Student: The target is an HTH arsR-type domain-containing protein from Actinomycetes.

Target sequence: MAATQQYVYPDRDEIRIEAVLAALADPVRLDMVRQLADAGSEISCSGFDVAVTKSTLTHHLRTLREAGIIMGRQQGTARYNSLRRNDLDELFPGLLQGVLAARR

Starting nanobody, numbered sequentially: QVQLQESGGGLVQAGGSLRLSCAASGSGIRIWFMDWDRQAPGKQRELVATIHSNDQTNYADSVKGRFTISRDNAKNTVYLQMNSLKPEDTAVYYCNASISVRGGPAEQYWGQGTQVTVSS

Modelled complex:
Amino acid sequence: MAATQQYVYPDRDEIRIEAVLAALADPVRLDMVRQLADAGSEISCSGFDVAVTKSTLTHHLRTLREAGIIMGRQQGTARYNSLRRNDLDELFPGLLQGVLAARR
Amino acid sequence: QVQLQESGGGLVQAGGSLRLSCAASGSGIRIWFMDWDRQAPGKQRELVATIHSNDQTNYADSVKGRFTISRDNAKNTVYLQMNSLKPEDTAVYYCNASISVRGGPAEQYWGQGTQVTVSS
């Protein structure tokens, strides 16, 4: 079965500001991060309100994950995504708040 | 090597309280999520509570308002405070967690379980 899905997350000291900024410099990924922040809870992969293909969504989730912005919890066949808010707020105070407050 | 050790189970009368602990041991570990599951005899295992590394929590409807999950990051330990216990809470409670070792892949680990028995 598809039981070998393993994710590698950057450690806190491996998260770089330029990687975070690059990952957020996309309107779909920025919207996904905003949805996670607004929800205040985890969101399944299919639970994102975005108009992209499944393969594109998977790519966006990987980009956010590898930058250190999100983490994923496996339960059964579903994966639930949530923000690494505590890590990002500690490493880059005010960054996430400022990005989410932007009007565009 | 990563090990999860549950403790705090036991026999308690209905209306009583217990506090379960799950300690993760190992060098260079990062805990992303910790869950408490339970399984009563003849029933399916069910999720009881989850705590995320970002401090978000989720609870099964059957325990909301009675159980509280919390953590102590300094000790890599998660707690389940169980109040107003009912006979239907009788089950083996299992700790499980998603853990990375030294920046490696996040993998699932399970404890052996601790029995909670609530008598009427």

Tutor: Every structure and outcome here is computed, and no binding has been measured.

Student: What does T50I do in the nanobody's CDR2?

Tutor: The design is predicted to bind more weakly than the start. Neither has a reliable pose, so contacts cannot explain the difference. We keep the starting sequence.

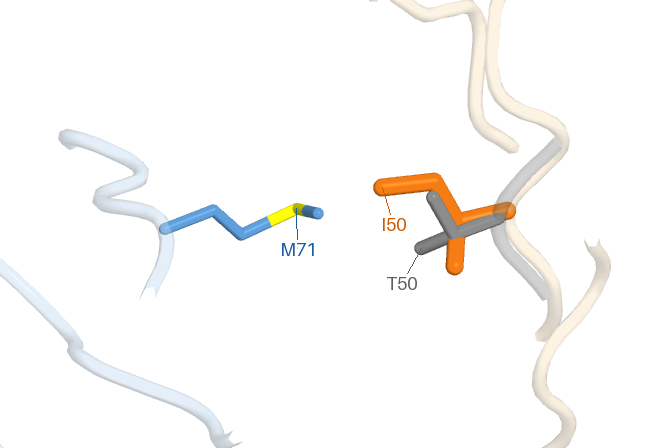
T50I near the target's M71, with the old binder laid onto the new pose, the old side chain gray, the new one orange and target residues blue. Each close-up shows one of several predicted models, with close polar atoms joined by dashes; the text counts only contacts that most of the models share.

Student: What about S98Q, in CDR3?

Tutor: It is predicted to bind much more tightly. A well-defined pose appears, with Q98 lying against the target's R73 and Q74 and hydrogen-bonding to the Q74 backbone. Glutamine probably offers polar reach that serine lacks. This becomes the best design so far.

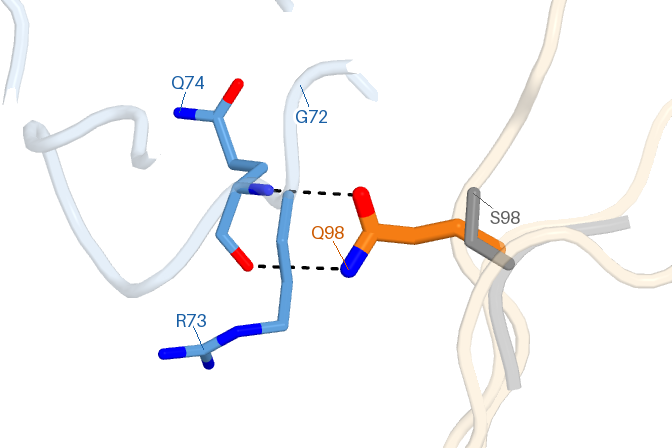
S98Q with the target's G72, R73 and Q74.

Student: And adding F33Y+Q98T?

Tutor: Predicted binding is much weaker, and the pose becomes uncertain. F33, in CDR1, rests on the target strand at M71, G72 and R73 before the change. Threonine may be too short to replace Q98's hydrogen bond, but either substitution could be responsible.

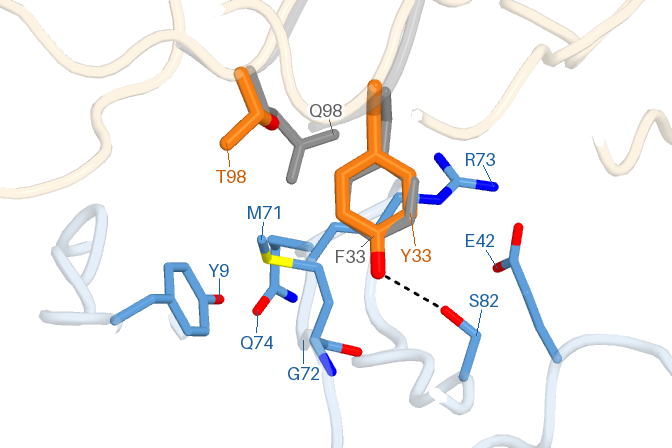
F33Y+Q98T with target residues including M71, G72, R73 and Q74.

Student: How does R30F+T50H+N54Q fare?

Tutor: It is predicted to bind far more weakly, with no dependable pose. In the best design so far, R30 of CDR1 forms a salt bridge with the target's D87, despite the like-charged R84 nearby. T50 meets the target's R73, while N54 touches M71 and hydrogen-bonds to the L83 backbone. Phenylalanine cannot make that salt bridge, though all three changes may matter.

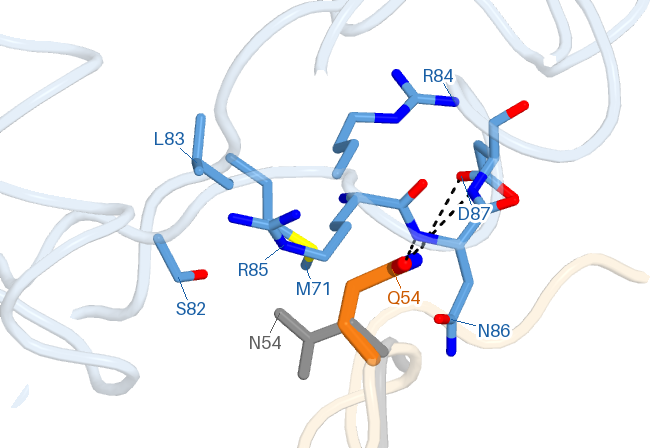
N54Q with the target's M71 and S82 through D87.

Student: What happens with S53A+N58T+P105E?

Tutor: The prediction is much weaker binding, without a settled pose. S53 and N58 in CDR2 only graze the target, at M71 and N86 and at E42 respectively, whereas P105 in CDR3 sits against its Q6 and V8. Losing proline might loosen the loop, but that substitution is not isolated.

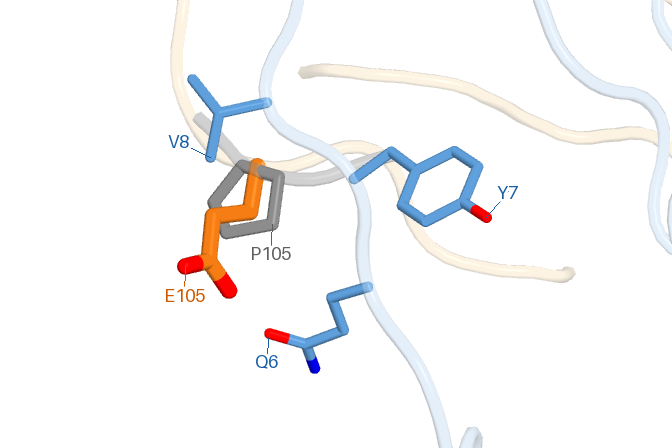
P105E with the target's Q6, Y7 and V8, the variant laid onto the earlier design's pose.

Student: And R30Y+S53R+N54L?

Tutor: This design is also predicted to bind far more weakly, and its placement is unclear. Tyrosine lacks the charge to pair with the target's D87, leucine has no polar group for the L83 backbone, and arginine adds bulk and positive charge near an arginine-rich stretch. Any of these could contribute.

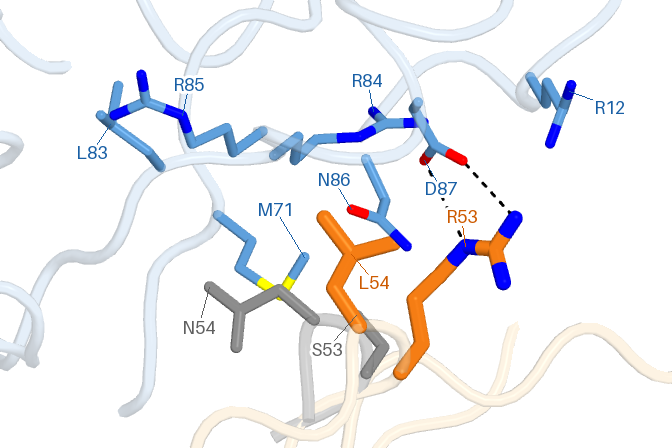
N54L and S53R with target residues including M71, L83, R84 and N86.

Student: What does H52K do alone, in CDR2?

Tutor: It is predicted to bind much more weakly and has no convincing pose. H52 lies against the target's E42 and hydrogen-bonds to both E42 and S82. Lysine might seem a natural partner for glutamate, but its long, flexible chain probably fits poorly where a compact polar group reaches S82.

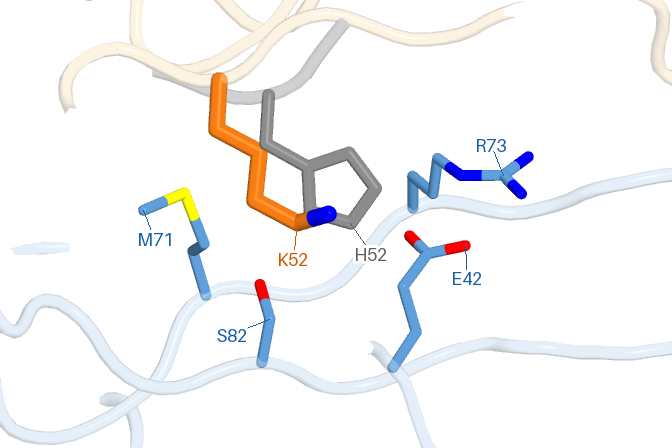
H52K with the target's E42, M71, R73 and S82.

Student: How about W32I+A106L?

Tutor: Binding is predicted to be much weaker, and the pose shifts. W32 in CDR1 spans the target's Y9, M71 and R84, while isoleucine retains only Y9. A106 in CDR3 makes a backbone-to-backbone hydrogen bond with the target's Y7 and touches Y9; leucine merely brushes Y7. The binder's R30 also trades D87 for D11. One side chain may be too small and the other too large.

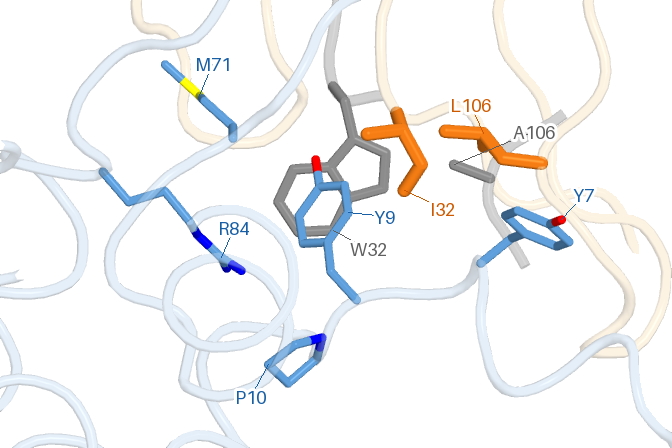
W32I+A106L with the target's Y7, Y9, P10, M71 and R84.

Student: What comes of F33Y+H52N+N54E?

Tutor: This one is predicted to bind more tightly. E54 lies against the target's M71, R84, R85 and N86, hydrogen-bonding to the R85 and N86 backbones and the N86 side chain. A helix begins there, and the exposed NH groups at a helix's start typically suit a carboxylate.

N52 keeps the bond to the target's S82 and gains M71, but loses E42. Y33 keeps R73, leaves M71 and G72, and bonds to the Q74 backbone, while Q98 switches to Y9. E54 is a plausible contributor, but the gain belongs to the trio, and all three carry forward.

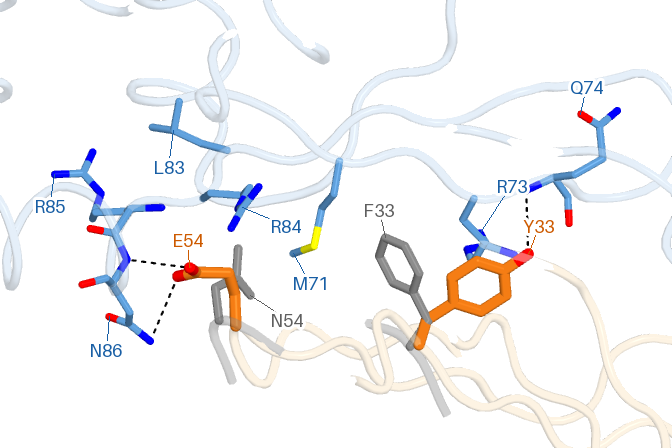
N54E and F33Y with the target's M71, R73, Q74 and L83 through N86.

Student: From there, what does W32L+Q98F give?

Tutor: Much weaker predicted binding, with no trustworthy pose. Leucine offers less surface than tryptophan to the target's Y9, M71 and R84, and phenylalanine cannot reproduce Q98's hydrogen bond to Y9. Either loss might account for it.

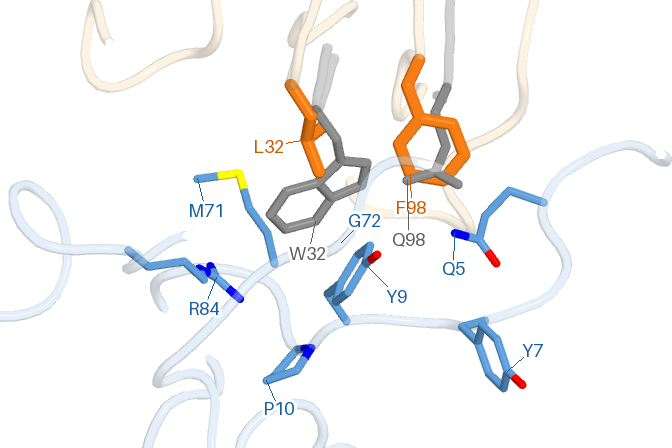
W32L+Q98F with target residues including Y9, M71 and R84.

Student: And W32Q+E54Y+Q56Y?

Tutor: That design is predicted to bind far more weakly, again with an unresolved pose. It removes the tryptophan ring and the carboxylate together, and replaces Q56 in CDR2, which touches the target's S41 and hydrogen-bonds to S82. Two tyrosines may crowd this polar patch, though the effects cannot be separated.

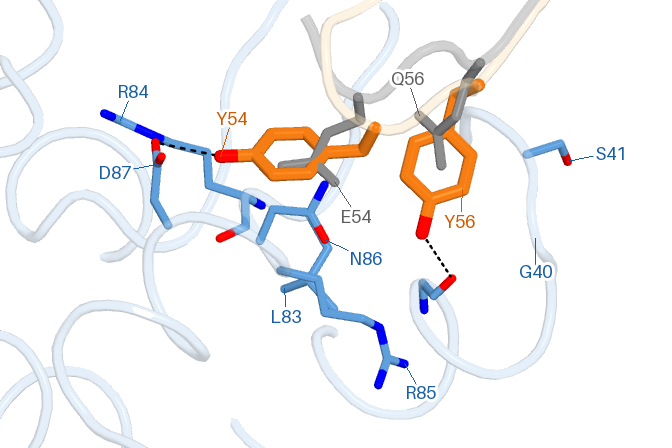
E54Y and Q56Y with target residues including G40, S41, R85 and N86.

Student: What is the outcome of W32M+P105N?

Tutor: It is predicted to bind much more weakly than the best design so far. Yet M32 still reaches the target's Y9, M71 and R84, and the binder's D35 gains a salt bridge with R73. N105 gives up proline's contact with the target's Q6 and only skims Y7 and V8, while A106 stops packing against Y7. Lost rigidity might matter, but the contacts do not fully explain so large a drop.

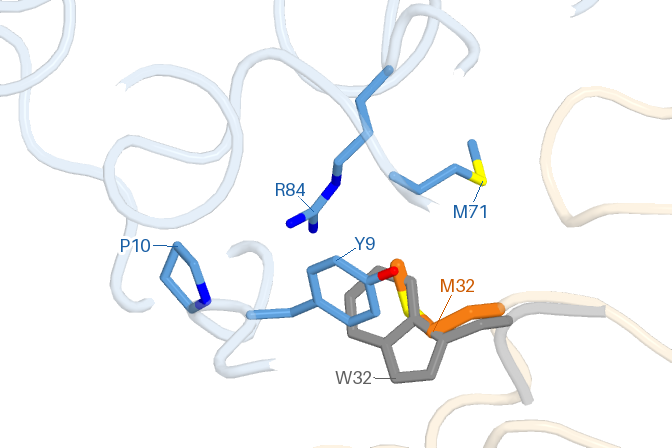
W32M with the target's Y9, P10, M71 and R84.

Student: How does E54H+Q98Y compare?

Tutor: Predicted binding weakens sharply, and no clear pose remains. Histidine lacks the negative charge that seems to suit the target's R85 and N86 backbone, and tyrosine may be too bulky where Q98 bonds to Y9. Both remain suspects.

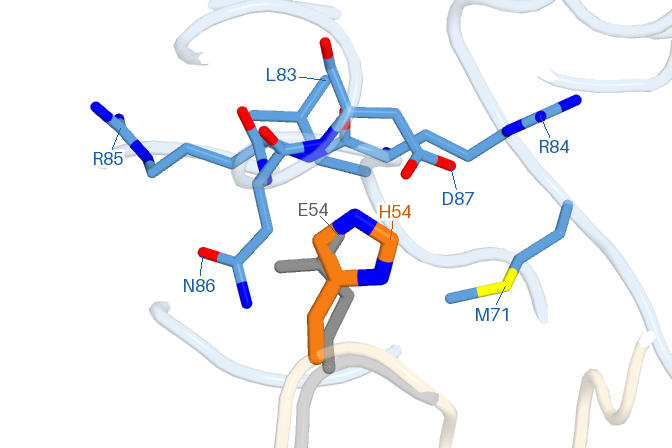
E54H with the target's M71 and L83 through D87.

Student: What about V101R+Q108R, both in CDR3?

Tutor: The pair is predicted to bind more tightly. Neither original residue has a lasting target contact; R101 has none either, and R108 just grazes the target's A3 and R73. Elsewhere, Y33 regains M71 and G72 while losing its Q74 bond, and Q98 gains a hydrogen bond to the G72 backbone. The arginines' own contacts do not explain the gain, so the effect may be indirect. This is now the best design so far.

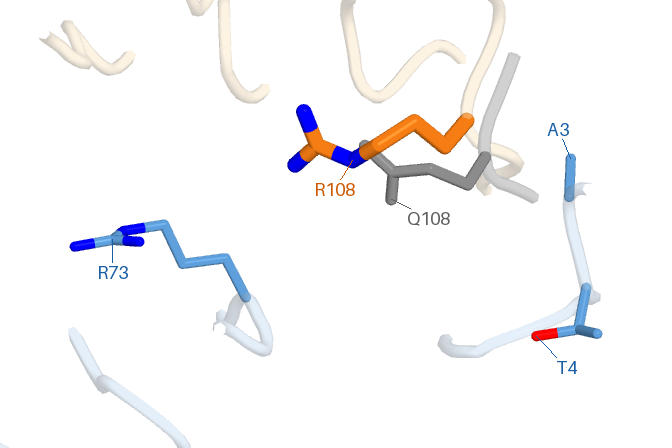
Q108R with the target's A3, T4 and R73.

Student: And N58D+R102V+P105L on top of that?

Tutor: It is predicted to bind far more weakly. N58 hydrogen-bonds to the target's E42, whereas aspartate sets one negative charge beside another. R102 in CDR3 forms a salt bridge with the target's D13, which valine loses. Position 105 moves from light contact with Y7 and V8 to packing against Q5. The two charge changes are plausible causes, though neither is isolated.

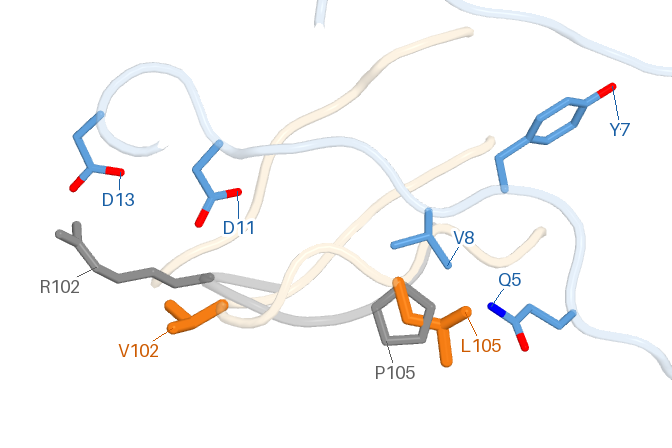
P105L and R102V with the target's Q5, Y7, V8, D11 and D13.

Student: What does A106N do by itself?

Tutor: It is predicted to bind more weakly. Asparagine keeps the backbone hydrogen bond with the target's Y7 and the contact with Y9, but no longer packs against Y7, and the binder's Q98 loses its bond to Y9. Alanine's small methyl group seems to fit these tyrosines better.

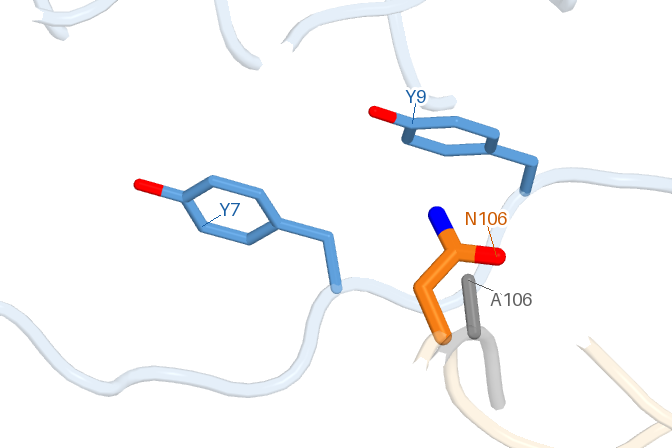
A106N with the target's Y7 and Y9.

Student: How does E54M+R108Y turn out?

Tutor: Much weaker binding is predicted, and the pose is undetermined. Methionine is roughly glutamate's length but cannot match its hydrogen bonds to the target's R85 and N86. R108 has only slight contacts to lose, although an indirect role remains possible.

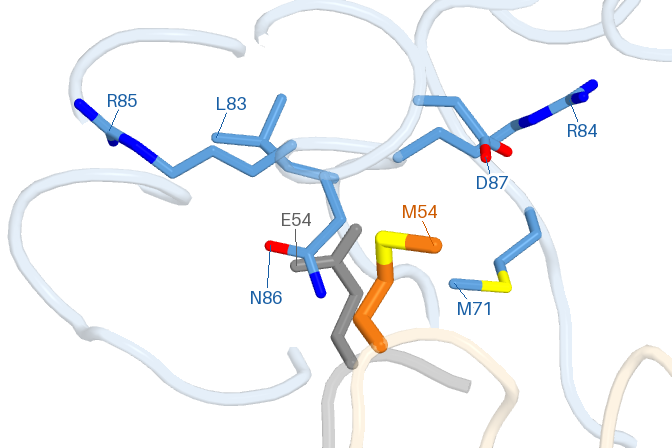
E54M with the target's M71 and L83 through D87.

Student: And R30Y+E54I?

Tutor: The design is predicted to bind much more weakly and lacks a reliable pose. Both substitutions remove charged partners for the same target helix, R30 for D87 and E54 for R85 and N86. This region appears to need polar partners, whichever loss matters more.

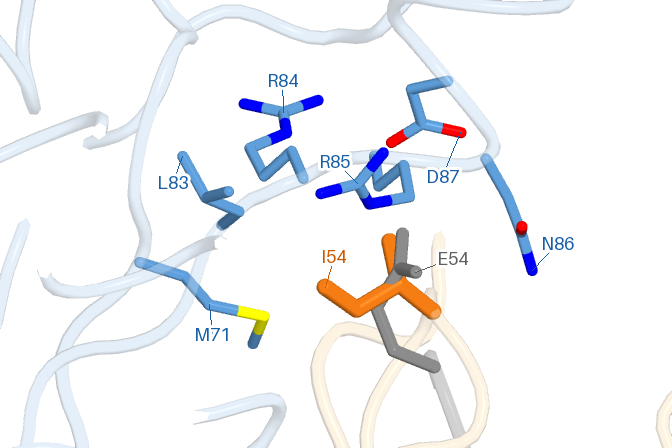
E54I with the target's M71 and L83 through D87.

Student: What happens with E54D+Q56E+R108Q?

Tutor: It is predicted to bind more weakly. D54 keeps the bonds to the target's R85 and N86 backbones but loses the N86 side-chain bond and L83 contact, perhaps through shorter reach. E56 retains S41 and S82 but loses Q56's packing and backbone bond at G40. Q108 has no persistent contact, and Q98 loses its bonds to Y9 and G72. A new salt bridge from R102 to the target's D11 apparently does not compensate.

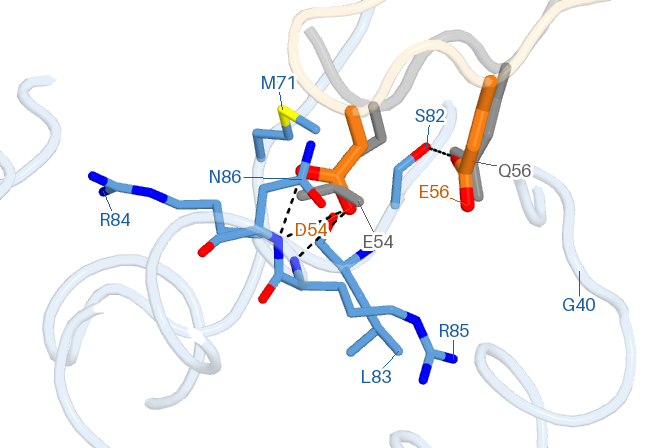
E54D and Q56E with the target's G40, M71 and S82 through N86.

Student: Which design is best overall?

Tutor: The one carrying F33Y+H52N+N54E+S98Q+V101R+Q108R. It is predicted to bind much more tightly than the start, with a confidently modelled interface.

Final sequence: QVQLQESGGGLVQAGGSLRLSCAASGSGIRIWYMDWDRQAPGKQRELVATINSEDQTNYADSVKGRFTISRDNAKNTVYLQMNSLKPEDTAVYYCNAQISRRGGPAERYWGQGTQVTVSS

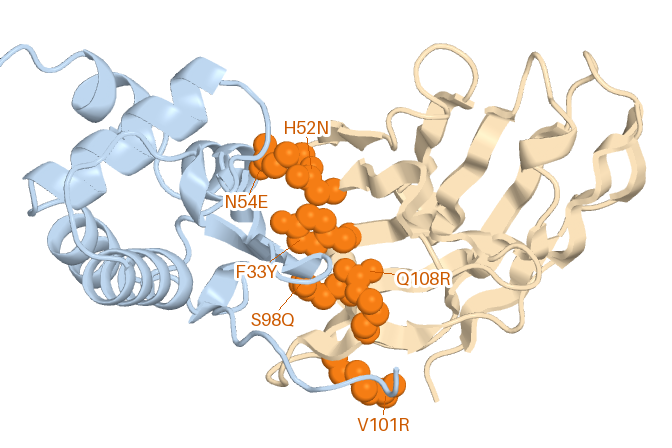
The final complex, with the target pale blue, the binder pale orange and side chains that differ from the start as orange spheres.

Student: So what does this target want from a binder?

Tutor: The predictions favor aromatic packing at the center, with W32 against the target's Y9, M71 and R84, and Y33 along M71, G72 and R73. Beside these, they favor glutamine at 98 to hydrogen-bond with Y9 and the G72 backbone, and a small alanine at 106 against Y7 and Y9.

In CDR2, they favor polar side chains of suitable length: E54 at the target's R85 and N86, compact N52 and longer Q56 at S82, and neutral N58 at E42. R30 and R102 supply salt bridges to the target's D87 and D13. The arginines at 101 and 108 are favored as a pair, without a clear contact explanation.

Single substitutions argue against lysine at 52 and asparagine at 106, and less informatively against isoleucine at 50. Combined substitutions suggest, with less certainty, avoiding smaller residues at 32, aromatics at 98, hydrophobic residues at 54, an acid at 58, and replacing R30, R102 or P105.